# Side-chain substitutions in a minibinder against an Oceanospirillales decarboxylase

The surface covered by the binder comprised several short helical stretches and adjoining loops of 2-oxo-4-hydroxy-4-carboxy-5-ureidoimidazoline decarboxylase from Oceanospirillales. It mixed hydrophobic side chains with polar and charged groups. All structures and binding outcomes described here came from computational prediction, and none was measured.

Target sequence: MTLNELNELLQEAAYTTFMQCCTASRWVDAMVSSRPFQSLQQCQDRALEHWSEMQEDDLLEAFAGHPKIGDVNSLRKKYAATKALASGEQSSVNVADERTLQGLADGNTAYEQQNGFIFIVCATGKSAAEMLQLLEDRLRNDRSVELAIAAEQQSQITALRIAKLITTDEEKSL

Starting binder sequence: QTLSEAMAEAMFEIMIEYFIENGSEFMKKIVSDEKSIRKRLKKKFKQYDDFNEVFEQFFKLFKELEEEDKQ

Structure prediction before any mutation:
């Protein structure tokens, strides 16, 4: 939608729209009340400002809006099909293997049991190996450290979702 | 390493990215994002003359896999 369309939404529709970016209801209410936005950049600046004011319960509400990384069987099956299509000698350069998939599944289960919330990571632009390494490193942190890191990752996810939500005038078809 | 082998690695990393973001709907989101994904991978593999042919082979497979998820 355009920025003007976002600014003109009825309050309930605006609430639903911002809920797609972050599921913390206090943050969503603050964003709805901050309309009208003068630019995408101002919308992003308000998003960060309001996020910095959130309490632990708000953070947990945001984290609960993400899907869990429990079972990777669908990934495993689709990886096998993708590898079969590539067909031929690929032995030494396969970066995704069973150990990586199982490590992500097991690590995410352990992370949630340890911290009481799921592993939050902005996955855009990260390799499978990078994400597994991050998960393994972050499993060593205390919950209070992880709460801060997860909050920072959520803010990156929210910023990407806001950027996808708002189209520029150049993108609209006439 | 052939473009097909490098593409398979890149496609798997995209699958993981989309699975983390979208959960069980990840194949549907990948298929819907074909244009964006093509642009990202074209930039990465611009030295390969056969990029379009290989990309279309993998995305044909992805559309088949997404269709199978509906069953």
């Amino acid at each position: 939608m355009t920025l003007n369309e976002l600014n003109e939404l009825l309050q309930e529709a605006a609430y639903t729209t911002f809920m797609q970016c972050c599921t913390a209801s206090r943050w969503v209410d603050a964003m709805v009340s901050s309309r009208p936005f003068q630019s995408l950049q101002q919308c992003q600046d308000r998003a960060l400002e309001h996020w910095s004011e959130m309490q632990e319960d708000d953070l947990l509400e945001a984290f609960a809006g993400h899907p869990k990384i429990g079972d990777v069987n669908s990934l495993r099956k689709k990886y096998a099909a993708t590898k079969a299509l590539a067909s031929g000698e690929q032995s030494s350069v396969n970066v995704a293997d069973e150990r990586t998939l199982q490590g992500l599944a097991d690590g995410n289960t352990a992370y949630e049991q340890q911290n009481g919330f799921i592993f939050i990571v902005c996955a855009t632009g990260k390799s499978a190996a990078e994400m597994l390494q991050l998960l393994e490193d972050r499993l060593r942190n205390d919950r209070s450290v992880e709460l801060a890191i997860a909050a920072e990752q959520q803010s990156q996810i929210t910023a990407l979702r806001i950027a996808k939500l708002i189209t520029t005038d150049e993108e609209k078809s006439l | 390493q052939t473009l097909s082998e490098a593409m398979a690695e890149a496609m798997f990393e995209i699958m993981i990215e989309y699975f983390i973001e979208n959960g069980s709907e990840f194949m549907k989101k990948i298929v819907s994002d074909e244009k964006s994904i093509r642009k990202r991978l074209k930039k990465k593999f611009k030295q390969y003359d056969d990029f379009n042919e290989v990309f279309e082979q993998f995305f044909k497979l992805f559309k088949e896999l997404e269709e199978e998820d509906k069953q």

The 71-residue binder had three helices. The first lay against target residues including Ile69, Leu75, Tyr79 and the stretch from Ala123 to Met131. The second met target Ser74, Leu75 and Lys78, and the third followed the target helix from Lys78 to Ala86. Each variant was built on and compared with the reference, the best design up to that point.

## Glu21Leu + Met27Glu

Glu21Leu + Met27Glu made the modelled interaction much weaker. In the reference, binder Glu21 formed a salt bridge with target Arg161, and binder Met27 rested against target Lys78. The variant could not be placed reliably. Removing the charge pair or introducing a carboxylate at a packing position could each have been responsible.

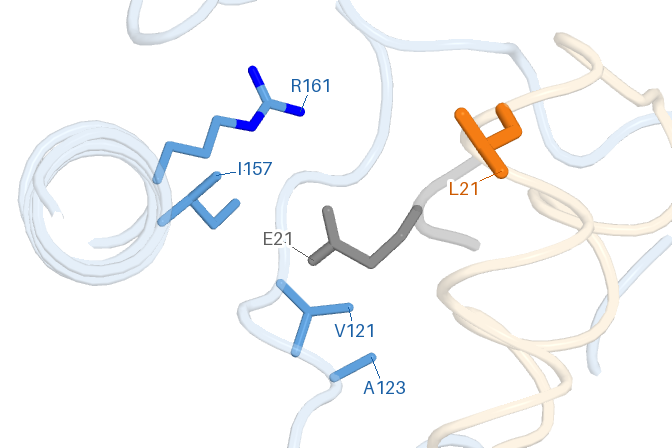
Glu21Leu overlaid on the reference pose, with the old side chain in gray, the new one in orange, and target Val121, Ala123, Ile157 and Arg161 in blue. Each close-up shows one of several predicted models, with close polar atoms joined by dashes; the text goes by what most predictions agree on, which may be fewer bonds.

## Phe19Tyr

Phe19Tyr left the modelled interaction essentially unchanged and was not retained. Both rings, projecting from the first helix, lay against target Ile69 and Leu75. Tyrosine added a hydrogen bond to the backbone of target Asp71, which may only have repaid the cost of taking its hydroxyl out of water.

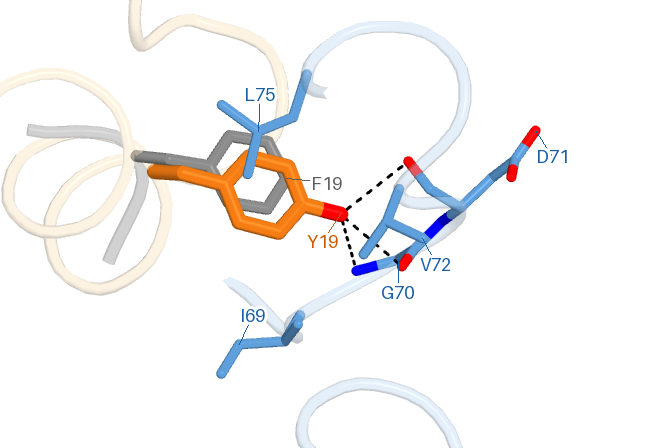
Phe19Tyr beside target Ile69, Asp71 and Leu75.

## Phe12Ile + Ile20Ser

With Phe12Ile + Ile20Ser, the modelled interaction weakened sharply. Binder Phe12 had contacted target Tyr79 and Leu101, while binder Ile20 sat among target Ile69, Ala123 and Met131. No dependable pose emerged. Both substitutions removed hydrophobic surface from the first helix, a plausible cause, although their effects could not be separated.

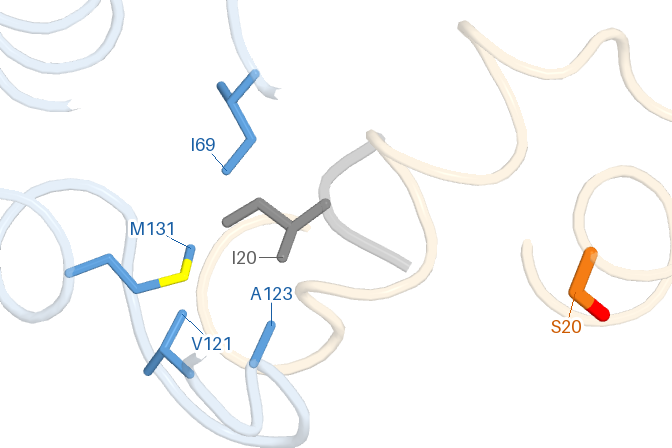
Ile20Ser overlaid on the reference pose among target Ile69, Val121, Ala123 and Met131.

## Gln1Leu + Phe12Val

Gln1Leu + Phe12Val gave a far weaker modelled interaction. The binder's first residue, previously without a stable contact, now grazed target Ser127, while valine lost the phenylalanine's contacts with target Tyr79 and Leu101. The binder shifted, separating its Glu13 from target Ser127 and its Glu17 from target Ala123 and Thr124. This suggested an anchoring role for the ring, though Gln1Leu may have contributed.

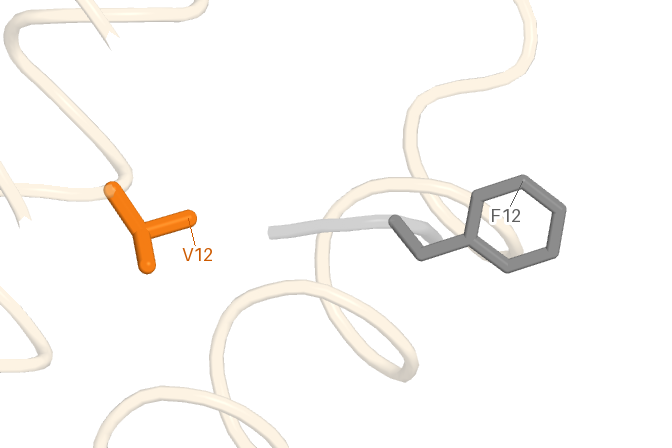
Phe12Val with the reference binder overlaid on the new pose, and no target residue near enough to be drawn.

## Glu13Asp

Glu13Asp strengthened the modelled interaction, and this variant became the reference. Aspartate kept the contact with target Ser127 and added a hydrogen bond to the backbone of target Ala128. That residue begins a helix, where free backbone amides commonly welcome a carboxylate, and the shorter side chain probably positioned one better.

Nearby, binder Phe12 gained contacts with target Thr100 and Ala128, and binder Met15 with target Leu75. Binder Phe26 and Phe58 lost touch with target Ser74 and Ala86, respectively, apparently a smaller cost than the gains along the first helix.

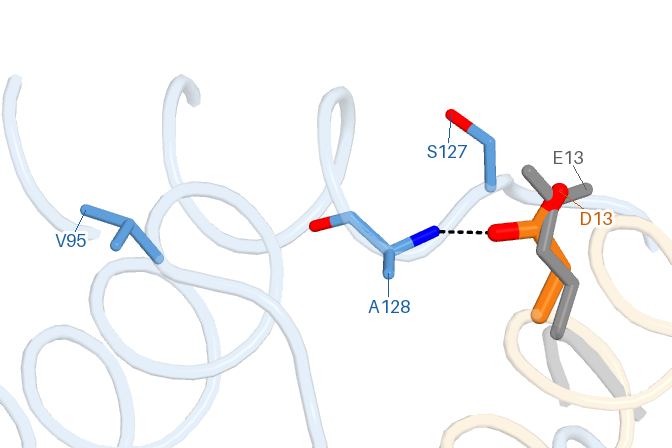
Glu13Asp beside target Val95, Ser127 and Ala128.

## Asn22Thr + Asp33Tyr

The modelled interaction became much weaker with Asn22Thr + Asp33Tyr. Binder Asn22 had only brushed target Pro67, whereas Asp33, on the binder's second helix, had formed a salt bridge with target Lys164. The variant had no reliable placement. Exchanging that charge for a bulky ring was a possible cause, but neither substitution was tested alone.

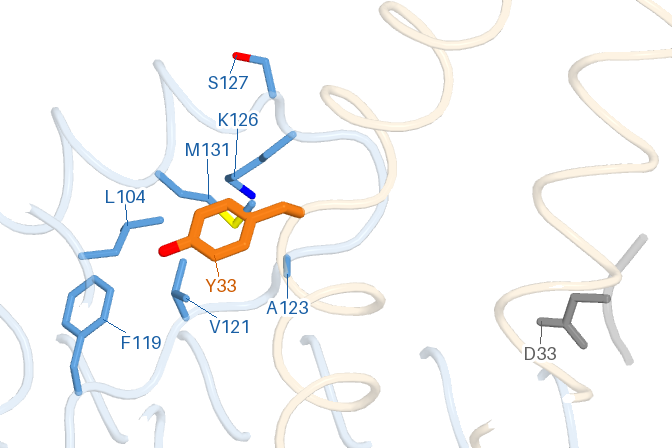
Asp33Tyr overlaid on the reference pose, with target residues including Phe119, Val121, Ala123 and Met131.

## Ile20Tyr

Ile20Tyr greatly weakened the modelled interaction. The isoleucine had occupied a hydrophobic patch formed by target Ile69, Val121, Ala123 and Met131, and with tyrosine the binder's position became uncertain. A long, rigid ring with a polar tip probably could not fit where the compact branched side chain had.

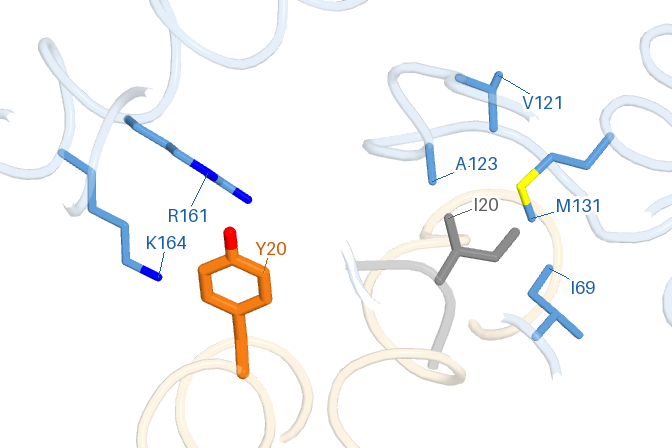
Ile20Tyr overlaid on the reference pose near target Ile69, Val121, Ala123 and Met131.

## Phe12Arg + Met15Trp

Phe12Arg + Met15Trp produced a much weaker modelled interaction. Binder Phe12 had contacted target Tyr79, Asp97, Thr100, Leu101 and Ala128. Arginine stayed against Tyr79, made a backbone hydrogen bond to it and formed a salt bridge with Asp97, but gave up the others. At binder position 15, tryptophan kept target Lys78 and Tyr79 while exchanging Leu75 for Thr82.

Binder Ile16 and Leu61 also gained contacts, with target Tyr79 and Thr82 respectively. The new interactions seemingly failed to replace the lost hydrophobic packing, although either substitution could have dominated.

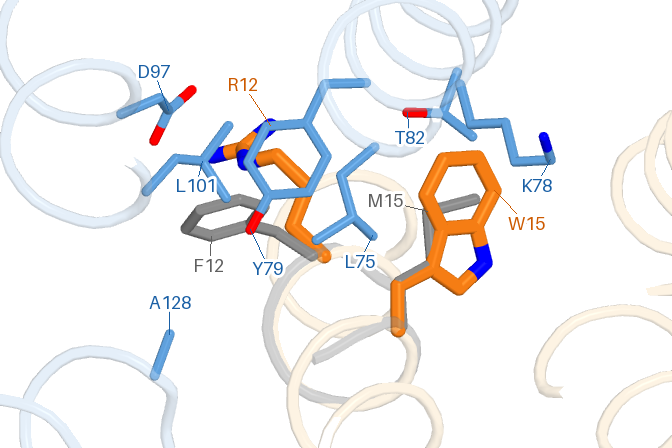
Phe12Arg + Met15Trp among target Leu75, Lys78, Tyr79, Thr82 and Asp97.

## Asp13Phe + Glu21Pro

After Asp13Phe + Glu21Pro, the modelled interaction was far weaker. Neither new residue held a steady contact, so the links to target Ser127, Ala128 and Arg161 disappeared. Binder Ile16 also lost target Leu104, and binder Glu17 lost target Ala123 and Thr124, although binder Phe58 regained target Ala86. A phenyl ring cannot replace a carboxylate's hydrogen bond, and proline tends to distort helices, so both may have loosened the first helix.

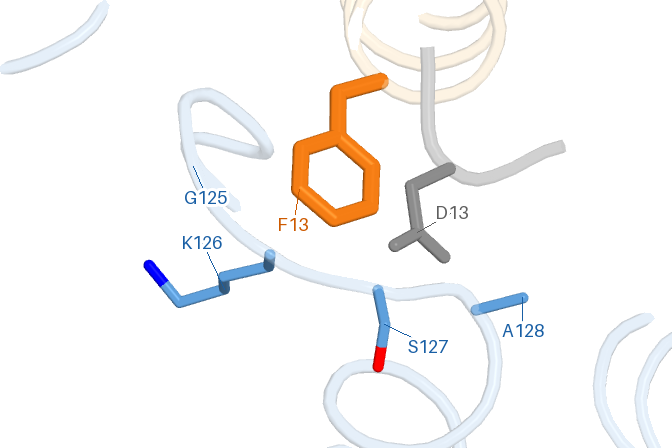
Asp13Phe beside target Gly125, Lys126, Ser127 and Ala128.

## Ile16Val

Ile16Val made little difference to the modelled interaction, and the reference kept isoleucine. Valine, one carbon smaller, still contacted target Ala128 and Met131 but no longer reached Leu104. That contact appeared dispensable while a branched hydrophobic residue covered the rest of the site.

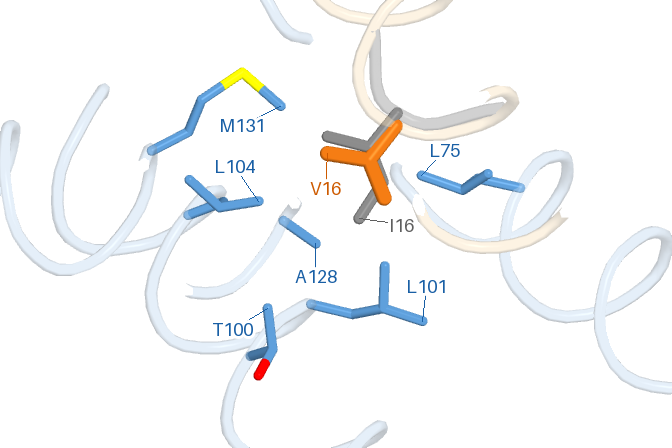
Ile16Val among target Leu75, Leu104, Ala128 and Met131.

## Gln57Phe

Gln57Phe caused a large weakening of the modelled interaction. This glutamine, on the binder's third helix, had made only glancing contact with target Leu85, yet the variant lacked a trustworthy pose. The contacts did not explain the result.

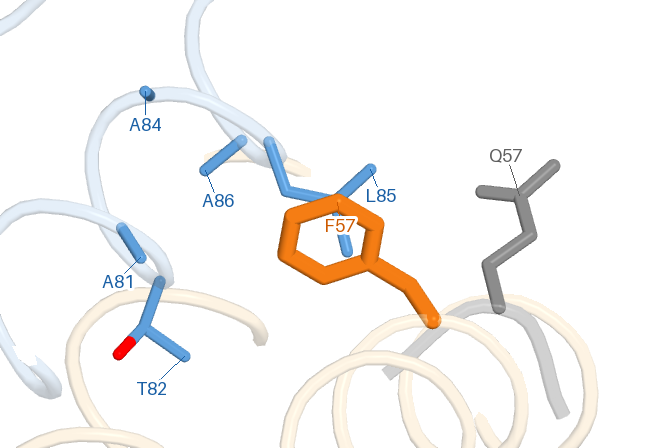
Gln57Phe overlaid on the reference pose near target Ala81, Thr82 and Leu85.

## Glu5Asp

The modelled interaction held about level with Glu5Asp, which was not carried forward. Both acids, near the start of the first helix, only skimmed target Ala86. Shortening a peripheral side chain while preserving its charge presumably altered little at the interface.

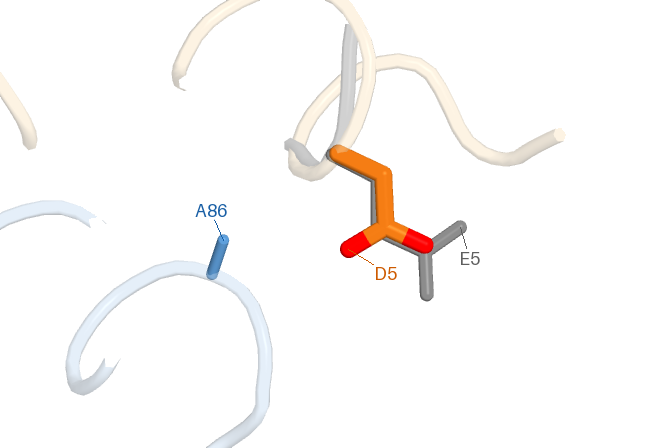
Glu5Asp beside target Ala86.

## Glu21Lys + Asp33Pro

Glu21Lys + Asp33Pro left the modelled interaction much weaker. The salt bridges to target Arg161 and Lys164 were both lost, neither replacement found a steady partner, and the binder adopted a different pose. Lysine may have been repelled by these basic residues, and proline may have disturbed the second helix.

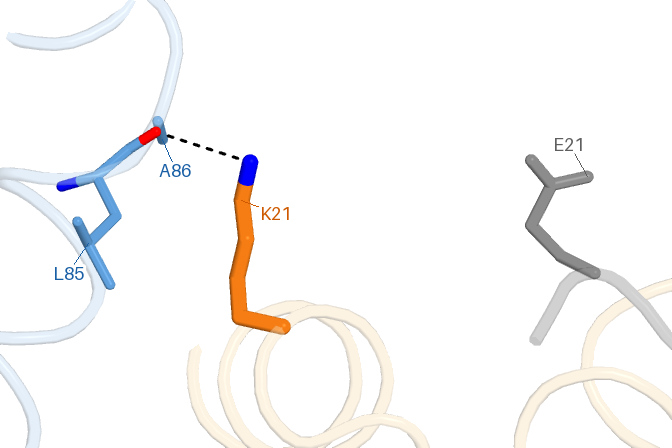
Glu21Lys with the reference binder overlaid on the new pose, showing target Leu85 and Ala86.

## Ile20Met

With Ile20Met, the modelled interaction became far weaker. Isoleucine had fitted against target Ile69, Val121, Ala123 and Met131, whereas methionine yielded no credible pose. Because methionine is also nonpolar, hydrophobicity alone seemed insufficient. Together with the tyrosine result, this suggested a need for isoleucine's compact, branched shape.

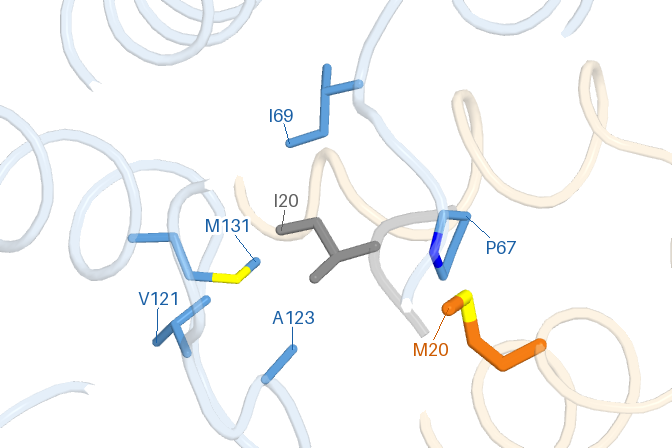
Ile20Met overlaid on the reference pose among target Pro67, Ile69, Val121, Ala123 and Met131.

## Phe19Glu

Phe19Glu weakened the modelled interaction. Glutamate still lay against target Ile69 and Leu75 and added a hydrogen bond to the backbone of target Gly70. Binder Leu61 gained target Thr82, but binder Met15 lost target Leu75, and the salt bridge from binder Glu21 to target Arg161 broke. Placing a charge against hydrophobic side chains probably cost more than the hydrogen bond returned.

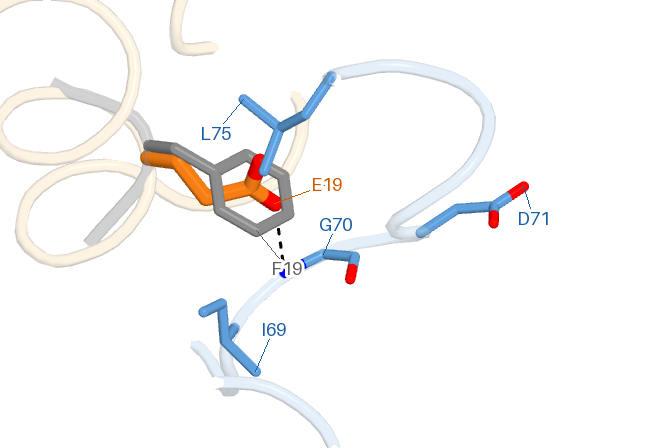
Phe19Glu beside target Ile69, Gly70, Asp71 and Leu75.

## Phe19Leu + Leu65Met

Phe19Leu + Leu65Met made the modelled interaction stronger, and both substitutions joined Glu13Asp in the reference. Binder Leu19 kept the contact with target Leu75 but not Ile69. On the third helix, binder Met65 kept target Lys78 but not Ala81. Meanwhile, binder Phe12 gained a contact with target Leu75.

Since both substituted positions lost contacts, the benefit may have come from a better fit around target Leu75. Neither substitution could be credited individually.

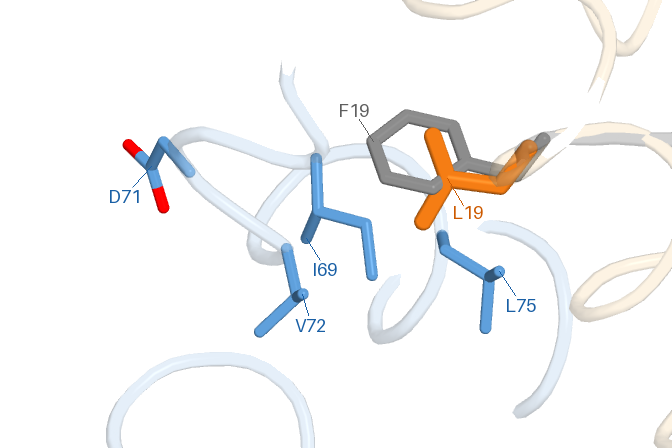
Phe19Leu beside target Ile69, Asp71, Val72 and Leu75.

## Ile16Val + Ile20Tyr

Ile16Val + Ile20Tyr weakened the modelled interaction severely. Binder Ile16 had contacted target Leu75, Leu104, Ala128 and Met131, and binder Ile20 had contacted target Ile69, Ala123 and Met131. The variant could not be positioned with confidence. On the previous reference, Ile16Val alone had been neutral and Ile20Tyr alone very damaging, so tyrosine was the likelier cause, and a smaller neighbour one helical turn away did not rescue it.

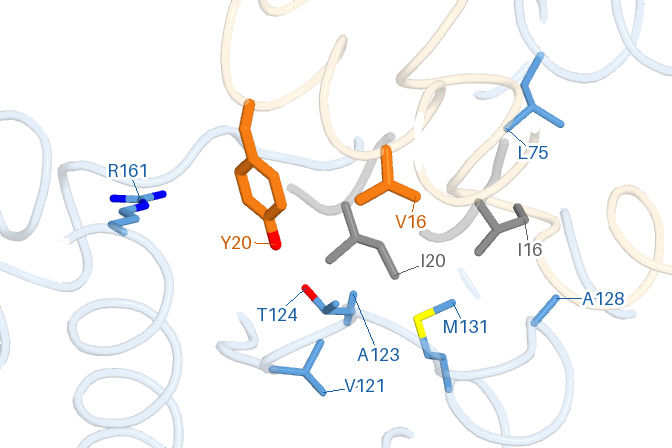
Ile16Val + Ile20Tyr overlaid on the reference pose near target Leu75, Ala123, Ala128 and Met131.

## The final design: Glu13Asp + Phe19Leu + Leu65Met

The best design overall carried Glu13Asp + Phe19Leu + Leu65Met. Its modelled interaction was stronger than that of the starting binder, and its interface was predicted with confidence.

Final binder sequence: QTLSEAMAEAMFDIMIEYLIENGSEFMKKIVSDEKSIRKRLKKKFKQYDDFNEVFEQFFKLFKEMEEEDKQ

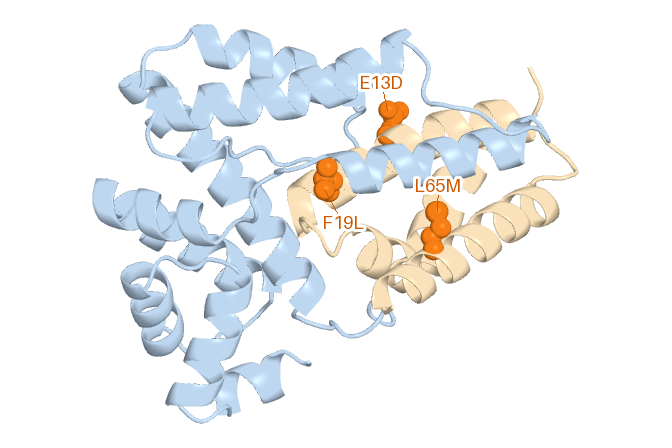
The final complex, with the target in pale blue, the binder in pale orange, and the side chains from Glu13Asp + Phe19Leu + Leu65Met as orange spheres.

The predictions favored a closely fitted hydrophobic face on the binder's first helix. This comprised phenylalanine at position 12 against target Leu75, Tyr79 and Leu101, methionine at 15, isoleucine or valine at 16, and isoleucine at 20 against target Ile69, Ala123 and Met131. Position 19 accepted phenylalanine, tyrosine or, alongside Met65, leucine. At position 13, aspartate bonded to the backbone of target Ala128 was preferred to glutamate.

On the other helices, binder Phe26, Met27 and Met65 surrounded target Lys78, which paired with binder Asp69, while binder Phe58, Leu61 and Phe62 covered target Thr82 and Leu85. Most of these positions were never varied. Keeping acids at binder positions 21 and 33 also appeared favorable, although they were replaced only in double substitutions and their salt bridges were not among the final design's main contacts.

The predictions disfavored longer or bulkier residues at binder position 20, glutamate at 19 and phenylalanine at 57. They also disfavored the paired substitutions that removed the binder's Phe12 ring or put proline in a helix. Overall, they favored adding a polar contact only where the hydrophobic packing of the first helix was preserved.